# Editing a nanobody against an Enterococcus protein

The starting design is a 112-residue nanobody (VHH) that sits against helices and an adjoining loop of its target, a uracil-DNA glycosylase-like domain-containing protein from Enterococcus.

Target sequence: MKITVRDELATYIQENYSEECNELLEYLPAHQLNTQSIKAIMLNEIAAPTPEDDFYSDQELSYYMETTVQLFEEAGFPIKRVEELLNAGIYITNVVKTPSVSGKIQPADIDHYLPLLQRELSLFPDAKVWMLMGDVARKAVNRISKQETNKNALPATSTYKLRHQENYFKEIRLLPAYIMTGKNLKIEKSKRVMSAEEISKMLQIIKE

Starting nanobody: EVQLVESGGGLVQAGGSLRLSCVASGITVEDSILAWYRQPPGNERDWVATIFNELPLYADSVKGRFTVSRDNAKNTLYLQMNSLEPEDTATYYCWDVLKKIWGQGTLVTVSS

Structure prediction before any mutation:
Amino acid sequence: MKITVRDELATYIQENYSEECNELLEYLPAHQLNTQSIKAIMLNEIAAPTPEDDFYSDQELSYYMETTVQLFEEAGFPIKRVEELLNAGIYITNVVKTPSVSGKIQPADIDHYLPLLQRELSLFPDAKVWMLMGDVARKAVNRISKQETNKNALPATSTYKLRHQENYFKEIRLLPAYIMTGKNLKIEKSKRVMSAEEISKMLQIIKE
Amino acid sequence: EVQLVESGGGLVQAGGSLRLSCVASGITVEDSILAWYRQPPGNERDWVATIFNELPLYADSVKGRFTVSRDNAKNTLYLQMNSLEPEDTATYYCWDVLKKIWGQGTLVTVSS
Repeated sequence: MKITVRDELATYIQENYSEECNELLEYLPAHQLNTQSIKAIMLNEIAAPTPEDDFYSDQELSYYMETTVQLFEEAGFPIKRVEELLNAGIYITNVVKTPSVSGKIQPADIDHYLPLLQRELSLFPDAKVWMLMGDVARKAVNRISKQETNKNALPATSTYKLRHQENYFKEIRLLPAYIMTGKNLKIEKSKRVMSAEEISKMLQIIKE
Repeated sequence: EVQLVESGGGLVQAGGSLRLSCVASGITVEDSILAWYRQPPGNERDWVATIFNELPLYADSVKGRFTVSRDNAKNTLYLQMNSLEPEDTATYYCWDVLKKIWGQGTLVTVSS
């Protein structure tokens, strides 16, 4: 089914997030995409401080995409724009849908956006893998898993240990990864290598 | 054992064309993510093109001039190179993205 994610979620946002509606819509992609072609979801922790810095900015290369592009290149799968990710069947989004006022993500921020995130994720029923970029993404998936199955999908441990395990939410492979984005985030060389390895695993899973 | 064997390199005049082949064994090109890289003399390897499922991706320097493709029946990756320029002179390598395996390379020399 061909959709625009922004349009698909607009009514739900207007009804359930009315005070934030305009801001939320600016962060959502306006690209037309086939929901059945999305085989992987990359889940980042929080929206960039402005929509221009986030993944679906109309800028040629947003701040969030700069590091993502570098890591895909290091994984041996060079891309230049978010449209190329979408065309490869990779959808990218945030758990916390607007920037934090305090600069720190609270559990309540996750809970506030979880219903919207669940609705967004449900748009892609053929996704084989969710890459969870950071602890906030893992916490969000565990909340979803607990609601739907009465069990957490992931143990409470470090990304370093989790990346060597095969974890699932239902039939979806979960890939814990380090945060790969951020205008103000620098990725250390060892974390860049591990992030590129997780991208390679994601590509292997979705290769048909 | 996995092997990637490139062929089709040679000497060609500027403006000319060449078709490179990468024959795979021990893997299936259909189930693989395969790419072309090139190493100009005295330089590092540069990415040229990748094929992922049916999606071709190209470096800006070759877009519109080069076409990557595969033939699943022959288990072969191709690079069709048109409008060749002297700066395209390099050893061209086939690369398996997931298994991290290089071929031995094939030399392309573009004369002016």

All structures and binding effects here are computed, and none has been tested in the lab. Numbering is sequential along each chain and follows no antibody scheme.

The binder's CDR2 loop lays Thr50, Phe52, Leu55 and Leu57 across a largely hydrophobic target patch that includes Phe77, Ala88, Leu203 and Ile206. CDR1 reaches target Phe77 and Lys207, CDR3 touches target Gly76 and Gln204, and the framework meets target Pro78 and Lys80. Each trial edits the baseline, meaning the best binder so far.

## Trial 1: p.Phe52Trp and p.Asn53Ser

Q: Binder Phe52 rests against target Phe77, Ala88, Leu203, Ile206 and Lys207, and binder Asn53 hydrogen-bonds to that lysine. Are these edits predicted to weaken or strengthen the association?

A: They weaken it greatly, and the baseline stays. No reliable binding pose emerges. Tryptophan may be too bulky, or serine too short to reach the lysine, but the effects cannot be separated.

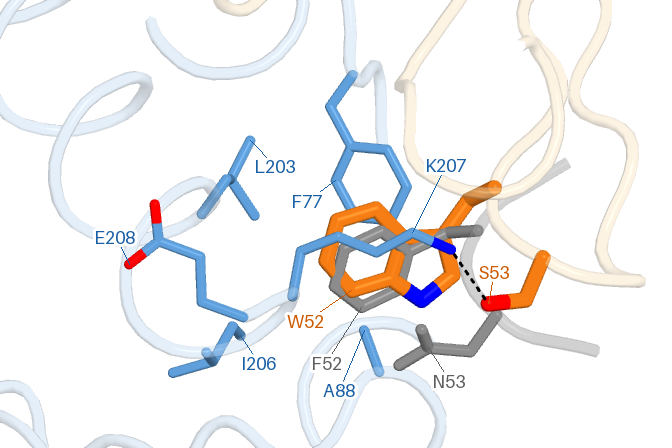
The p.Phe52Trp and p.Asn53Ser edits near target Phe77, Ile206 and Lys207, with old side chains gray, new ones orange and target residues blue. Throughout, dashed lines are the polar contacts of just the one model drawn; the text follows the consensus of the predictions, so the two can differ.

## Trial 2: p.Asn53Asp

Q: Binder Asn53 hydrogen-bonds to target Lys207. Does p.Asn53Asp do anything to predicted binding?

A: Not really, so the baseline stays. Aspartate forms a salt bridge with the lysine, while target Leu203 trades contact with binder Phe52 for binder Leu98. The charge pairing may only just repay the cost of shedding water.

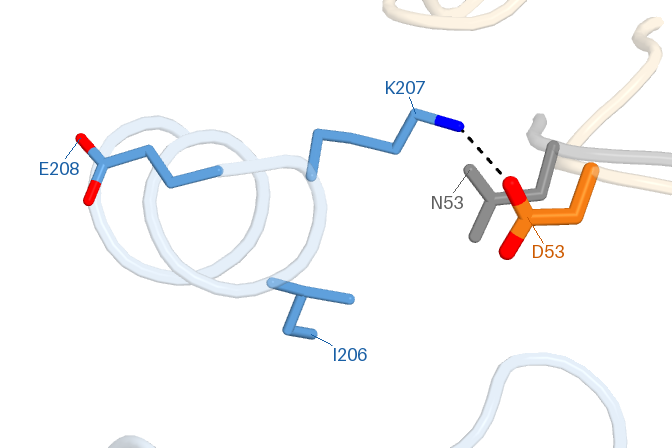
The p.Asn53Asp edit beside target Ile206, Lys207 and Glu208.

## Trial 3: p.Tyr58Asp and p.Leu98His

Q: Binder Tyr58 makes a backbone hydrogen bond to target Lys80, and binder Leu98 leans on target Gln204. Do these edits hurt or help modelled binding?

A: They hurt badly and are dropped. The binder has no dependable placement. Putting polar groups in place of two largely hydrophobic side chains may spoil packing, though either edit could be responsible.

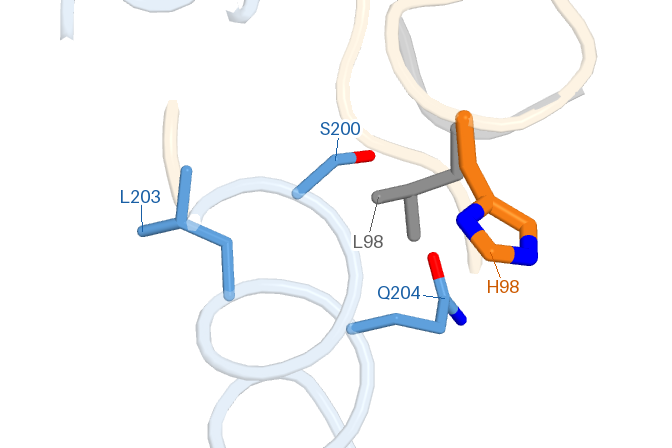
The p.Leu98His edit with target Ser200, Leu203 and Gln204.

## Trial 4: p.Leu57Phe

Q: Binder Leu57 touches target Phe77 and Glu84. Is p.Leu57Phe expected to weaken or strengthen the association?

A: It strengthens it and enters the baseline. Phenylalanine keeps both contacts and adds target Asn87 and Ala88, which binder Leu55 relinquishes. Binder Ile33 also loses contact with target Phe77. The broad, flat ring probably covers this surface better than leucine does.

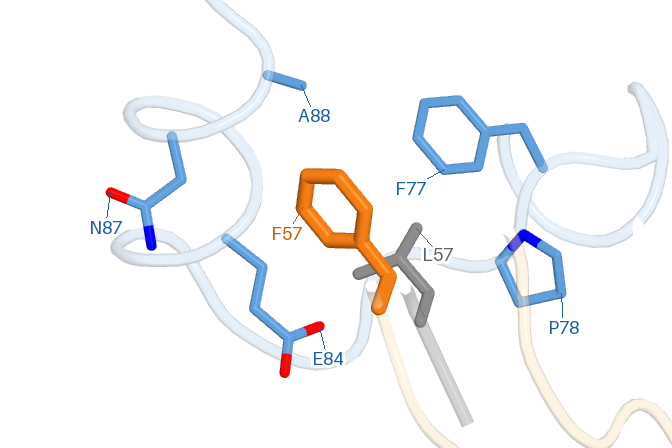
The p.Leu57Phe edit among target Phe77, Glu84, Asn87 and Ala88.

## Trial 5: p.Phe52Met and p.Leu55Ser

Q: Binder Phe52 spans the hydrophobic patch and target Lys207, while binder Leu55 now only grazes target Asn87. Do these edits change predicted binding at all?

A: Yes, they strengthen it, and both are carried forward. Met52 keeps target Phe77, Ala88, Leu203 and Ile206 but releases Lys207. Ser55 nestles against target Asn87 and hydrogen-bonds to its backbone.

Elsewhere, binder Ile33 gains target Phe77 and Leu203, and binder Tyr58 recovers its backbone bond, while the framework loses some contact with target Lys80 and Arg81. Flexible methionine may let the binder settle, and serine may suit the polar rim, but neither can be credited alone.

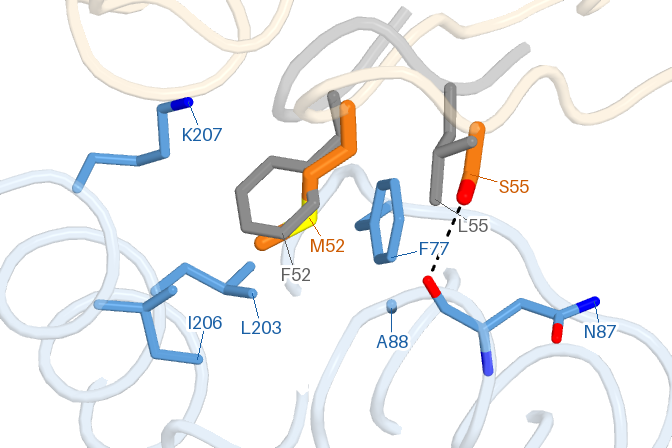
The p.Phe52Met and p.Leu55Ser edits with target Phe77, Asn87, Ala88 and Ile206.

## Trial 6: p.Phe57Tyr

Q: Binder Phe57 covers target Phe77, Glu84, Asn87 and Ala88. Does p.Phe57Tyr hurt or help computed binding?

A: It hurts, so phenylalanine stays. Tyrosine still touches target Phe77 and Glu84 and hydrogen-bonds to the backbone of Glu84 and Ala88, but binder Ser55 loses its hold on target Asn87. Accommodating the hydroxyl seems to cost more than its bonds return.

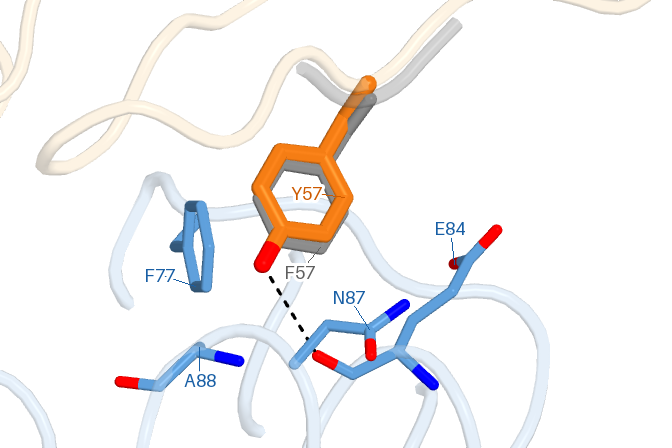
The p.Phe57Tyr edit against target Phe77, Glu84, Asn87 and Ala88.

## Trial 7: p.Phe57Ile

Q: With binder Phe57 on that same surface, is p.Phe57Ile predicted to weaken or strengthen the association?

A: It weakens it sharply and is discarded. Isoleucine touches target Phe77, Ile79 and Glu84 but misses Asn87 and Ala88. Among other shifts, binder Lys100 loses its hydrogen bond to the backbone of target Ala75. As with leucine, hydrophobicity without the ring's reach appears to fall short.

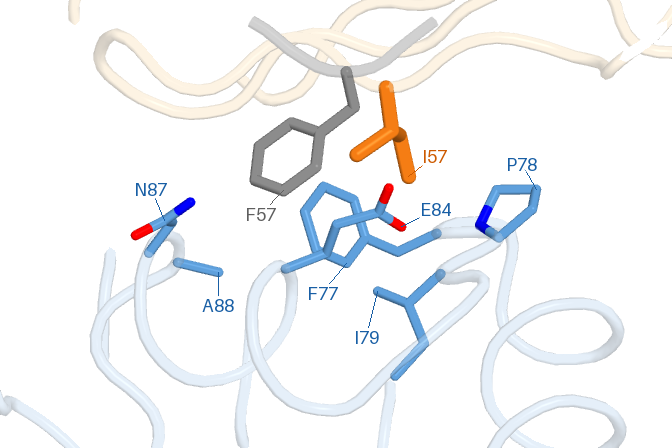
The p.Phe57Ile edit with target Phe77, Ile79, Glu84 and Asn87.

## Trial 8: p.Ile33Leu

Q: Binder Ile33 contacts target Phe77, Leu203 and Lys207. Does p.Ile33Leu do anything to modelled binding?

A: Yes, it weakens it, and isoleucine stays. Leucine loses target Lys207, and binder Met52 picks up that lysine while giving up target Leu203. Binder Ser55 and Tyr58 also shed contacts. Moving the side chain's branch point probably disturbs a close fit.

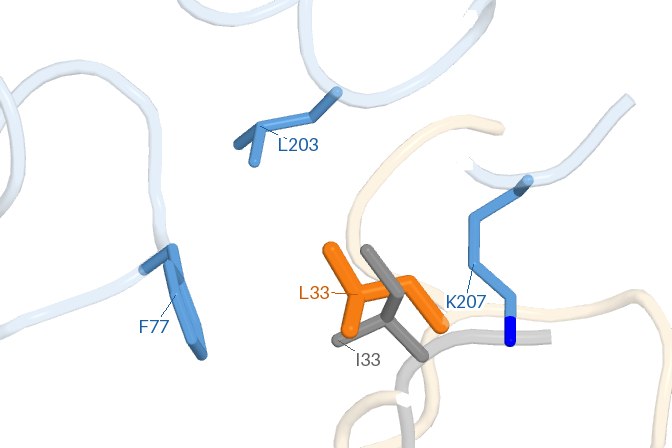
The p.Ile33Leu edit beside target Phe77, Leu203 and Lys207.

## Trial 9: p.Asn53Glu

Q: Binder Asn53 still hydrogen-bonds to target Lys207. Does p.Asn53Glu hurt or help predicted binding?

A: Neither, and the baseline holds. Glutamate makes a salt bridge with the lysine, while binder Asp60 loses packing against target Lys80. Restraining a long, flexible side chain may offset the attraction.

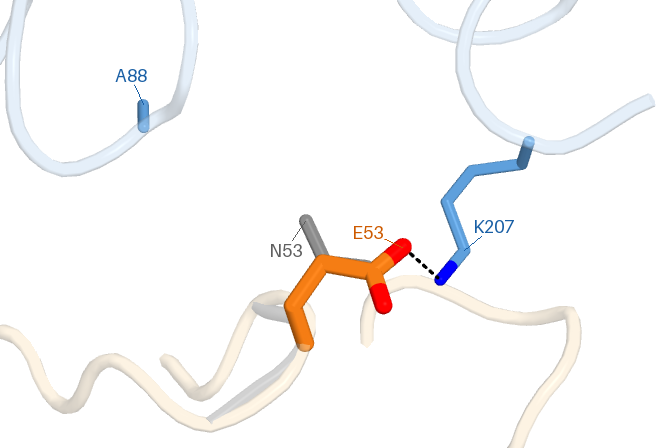
The p.Asn53Glu edit near target Ala88 and Lys207.

## Trial 10: p.Asn53Asp

Q: Binder Asn53 has the same bond to target Lys207 as in trial 2, but its loop now carries Met52, Ser55 and Phe57. Is p.Asn53Asp expected to weaken or strengthen the association here?

A: It strengthens it and joins the baseline. Aspartate forms the salt bridge, while binder Ser55 loses packing against target Asn87 but keeps its hydrogen bond. The bridge alone cannot explain the gain, since trials 2 and 9 have it too. Perhaps the edited loop positions the shorter acid especially well.

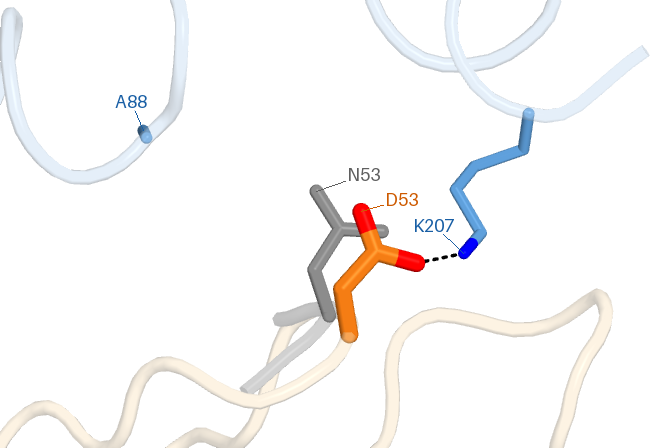
The p.Asn53Asp edit near target Ala88 and Lys207.

## Trial 11: p.Ser32Ile and p.Asp53Gln

Q: Binder Ser32 just brushes target Lys207, the salt-bridge partner of binder Asp53. Do these edits affect computed binding at all?

A: Yes, they weaken it severely and are dropped. No convincing pose remains. Glutamine removes the charge, but uncharged asparagine supports a pose in earlier designs, so glutamine's length or isoleucine's bulk may contribute.

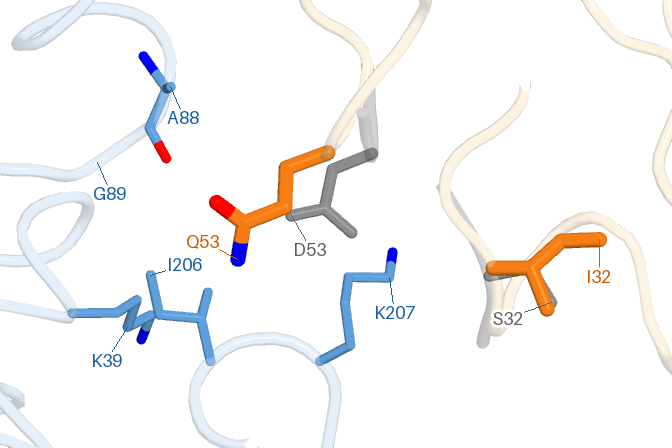
The p.Asp53Gln and p.Ser32Ile edits with target Ala88, Ile206 and Lys207.

## Trial 12: p.Ser32Ala and p.Trp95Phe

Q: Binder Ser32 and Trp95 make only glancing contact with target Lys207 and Gly76, respectively. Do these edits hurt or help predicted binding?

A: Neither, so they are not kept. Both replacements remain at the fringe of the interface, where a somewhat smaller side chain probably sacrifices little.

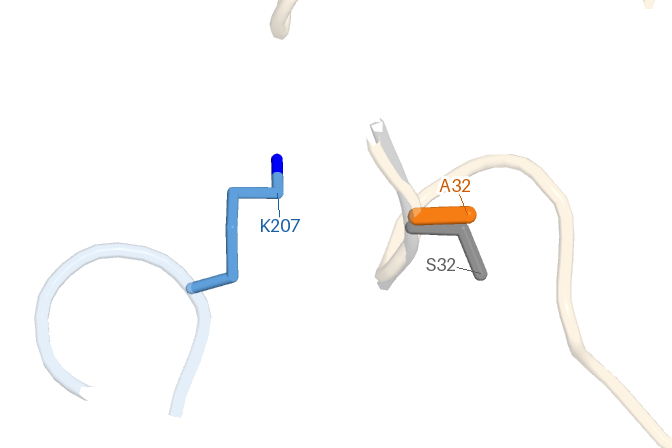
The p.Ser32Ala edit beside target Lys207.

## Trial 13: p.Asp31Val and p.Tyr58Ser

Q: Binder Asp31 skims target Lys207, and binder Tyr58 has its backbone bond to target Lys80. Do these edits weaken or strengthen the modelled association?

A: They weaken it greatly, and the baseline stays. Val31 remains peripheral, and Ser58 has no lasting target contact. Binder Glu30 loses its backbone bond to target Lys207, and binder Met52 shifts from target Ala88 to that lysine. The original side chains may support the loops' shapes, though their shares of the effect are unknown.

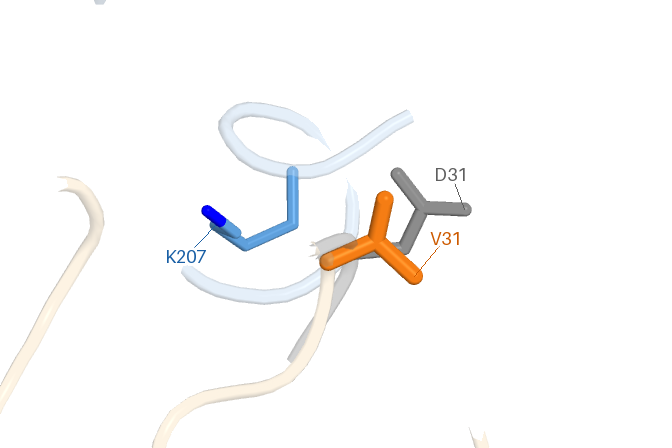
The p.Asp31Val edit beside target Lys207.

## Trial 14: p.Ile33Leu

Q: Binder Ile33 still meets target Phe77, Leu203 and Lys207. With Asp53 in the baseline, does p.Ile33Leu do anything to predicted binding?

A: Yes, it weakens it and is again dropped. Contact with target Lys207 once more passes to binder Met52, and binder Lys100 loses its bond to target Ala75. The repeat suggests a preference for isoleucine's shape.

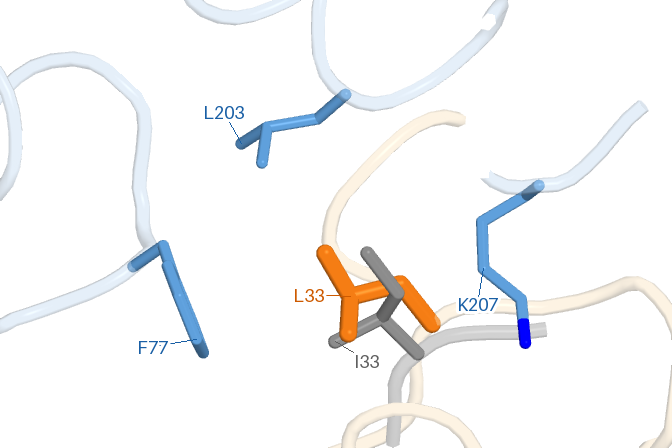
The p.Ile33Leu edit among target Phe77, Leu203 and Lys207.

## Trial 15: p.Thr28Asn and p.Pro56Leu

Q: Binder Thr28 and Pro56 have no consistent contact with the target. Do these edits hurt or help computed binding?

A: Neither, and the baseline is unchanged. The new residues do not engage the target either. Binder Glu30 loses its bond to target Lys207, but binder Arg70 no longer holds a like charge near that lysine, so the effects may cancel.

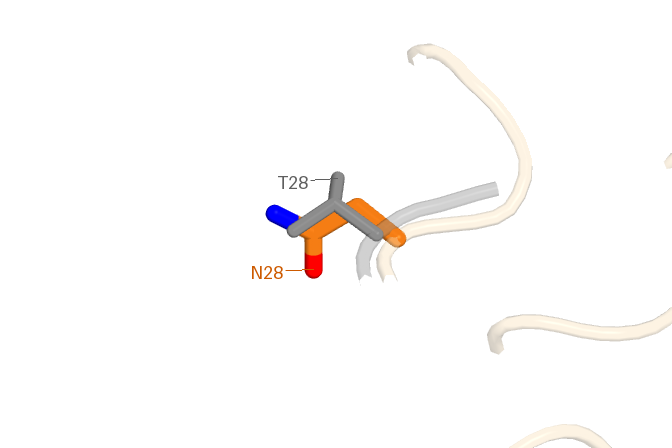
The p.Thr28Asn edit, with no target residue near enough to draw.

## Trial 16: p.Asp31Glu and p.Met52Val

Q: Binder Asp31 lightly touches target Lys207, and binder Met52 currently sits against target Phe77, Ala88 and Ile206. Are these edits predicted to weaken or strengthen the association?

A: They weaken it greatly and are discarded. Val52 reaches only target Phe77, Glu31 stays marginal, and binder Ser55 regains packing against target Asn87. Valine's short reach is a plausible cause, although the edit at position 31 cannot be excluded.

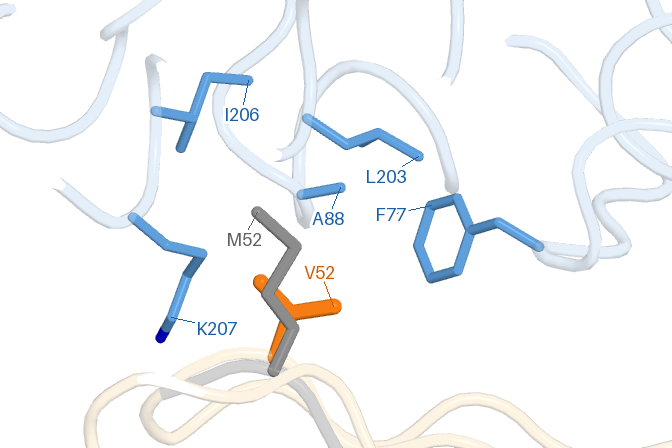
The p.Met52Val edit with target Phe77, Ala88 and Ile206.

## Trial 17: p.Ser32Ala

Q: Binder Ser32 scarcely reaches target Lys207. Does p.Ser32Ala alone do anything to modelled binding?

A: Not really, and serine stays. Alanine's contact is equally faint, suggesting that the hydroxyl contributes little.

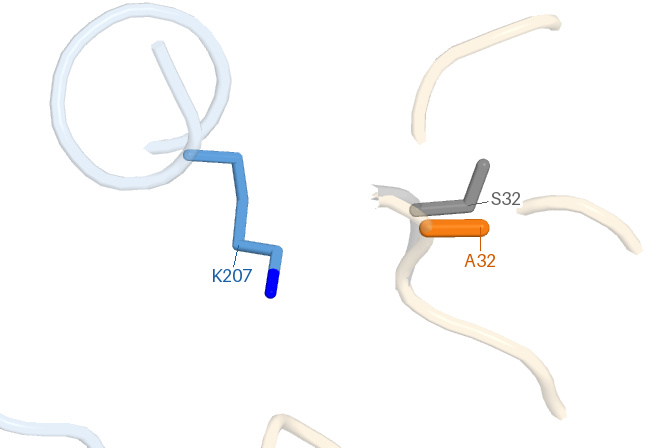
The p.Ser32Ala edit next to target Lys207.

## The final design

The best design is the baseline from trial 10, carrying p.Phe52Met, p.Asn53Asp, p.Leu55Ser and p.Leu57Phe, all in CDR2. It is predicted to bind far better than the start, and its interface is modelled with confidence.

Final nanobody: EVQLVESGGGLVQAGGSLRLSCVASGITVEDSILAWYRQPPGNERDWVATIMDESPFYADSVKGRFTVSRDNAKNTLYLQMNSLEPEDTATYYCWDVLKKIWGQGTLVTVSS

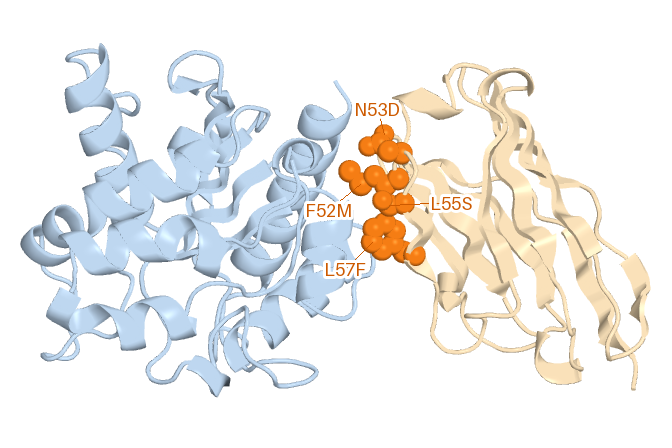
The whole final complex, with the target pale blue, the binder pale orange and side chains that differ from the start as orange spheres.

## What this target wants

The predictions favor well-fitted hydrophobic side chains around target Phe77. At binder position 57, that means phenylalanine, which extends to target Asn87 and Ala88. At 33 it means isoleucine, which also meets target Leu203 and Lys207. Methionine at binder position 52 reaches target Ala88 and Ile206, and is favored together with serine at 55, which bonds to the target backbone.

With that loop in place, the predictions prefer aspartate at binder position 53, opposite target Lys207. Supporting polar contacts join binder Tyr58 and Asp60 to target Lys80, binder Glu30 to target Lys207, and binder Lys100 to target Ala75 and Ser200.

On the binder, the predictions disfavor tyrosine or isoleucine at 57 and leucine at 33. Tryptophan or valine at 52, replacement of Asp31 or Tyr58, histidine at 98, and isoleucine at 32 with glutamine at 53 also warrant caution, though they appear only in paired edits. An added hydrogen bond or salt bridge does not by itself improve predicted binding here, and its value appears to depend on how the surrounding residues fit.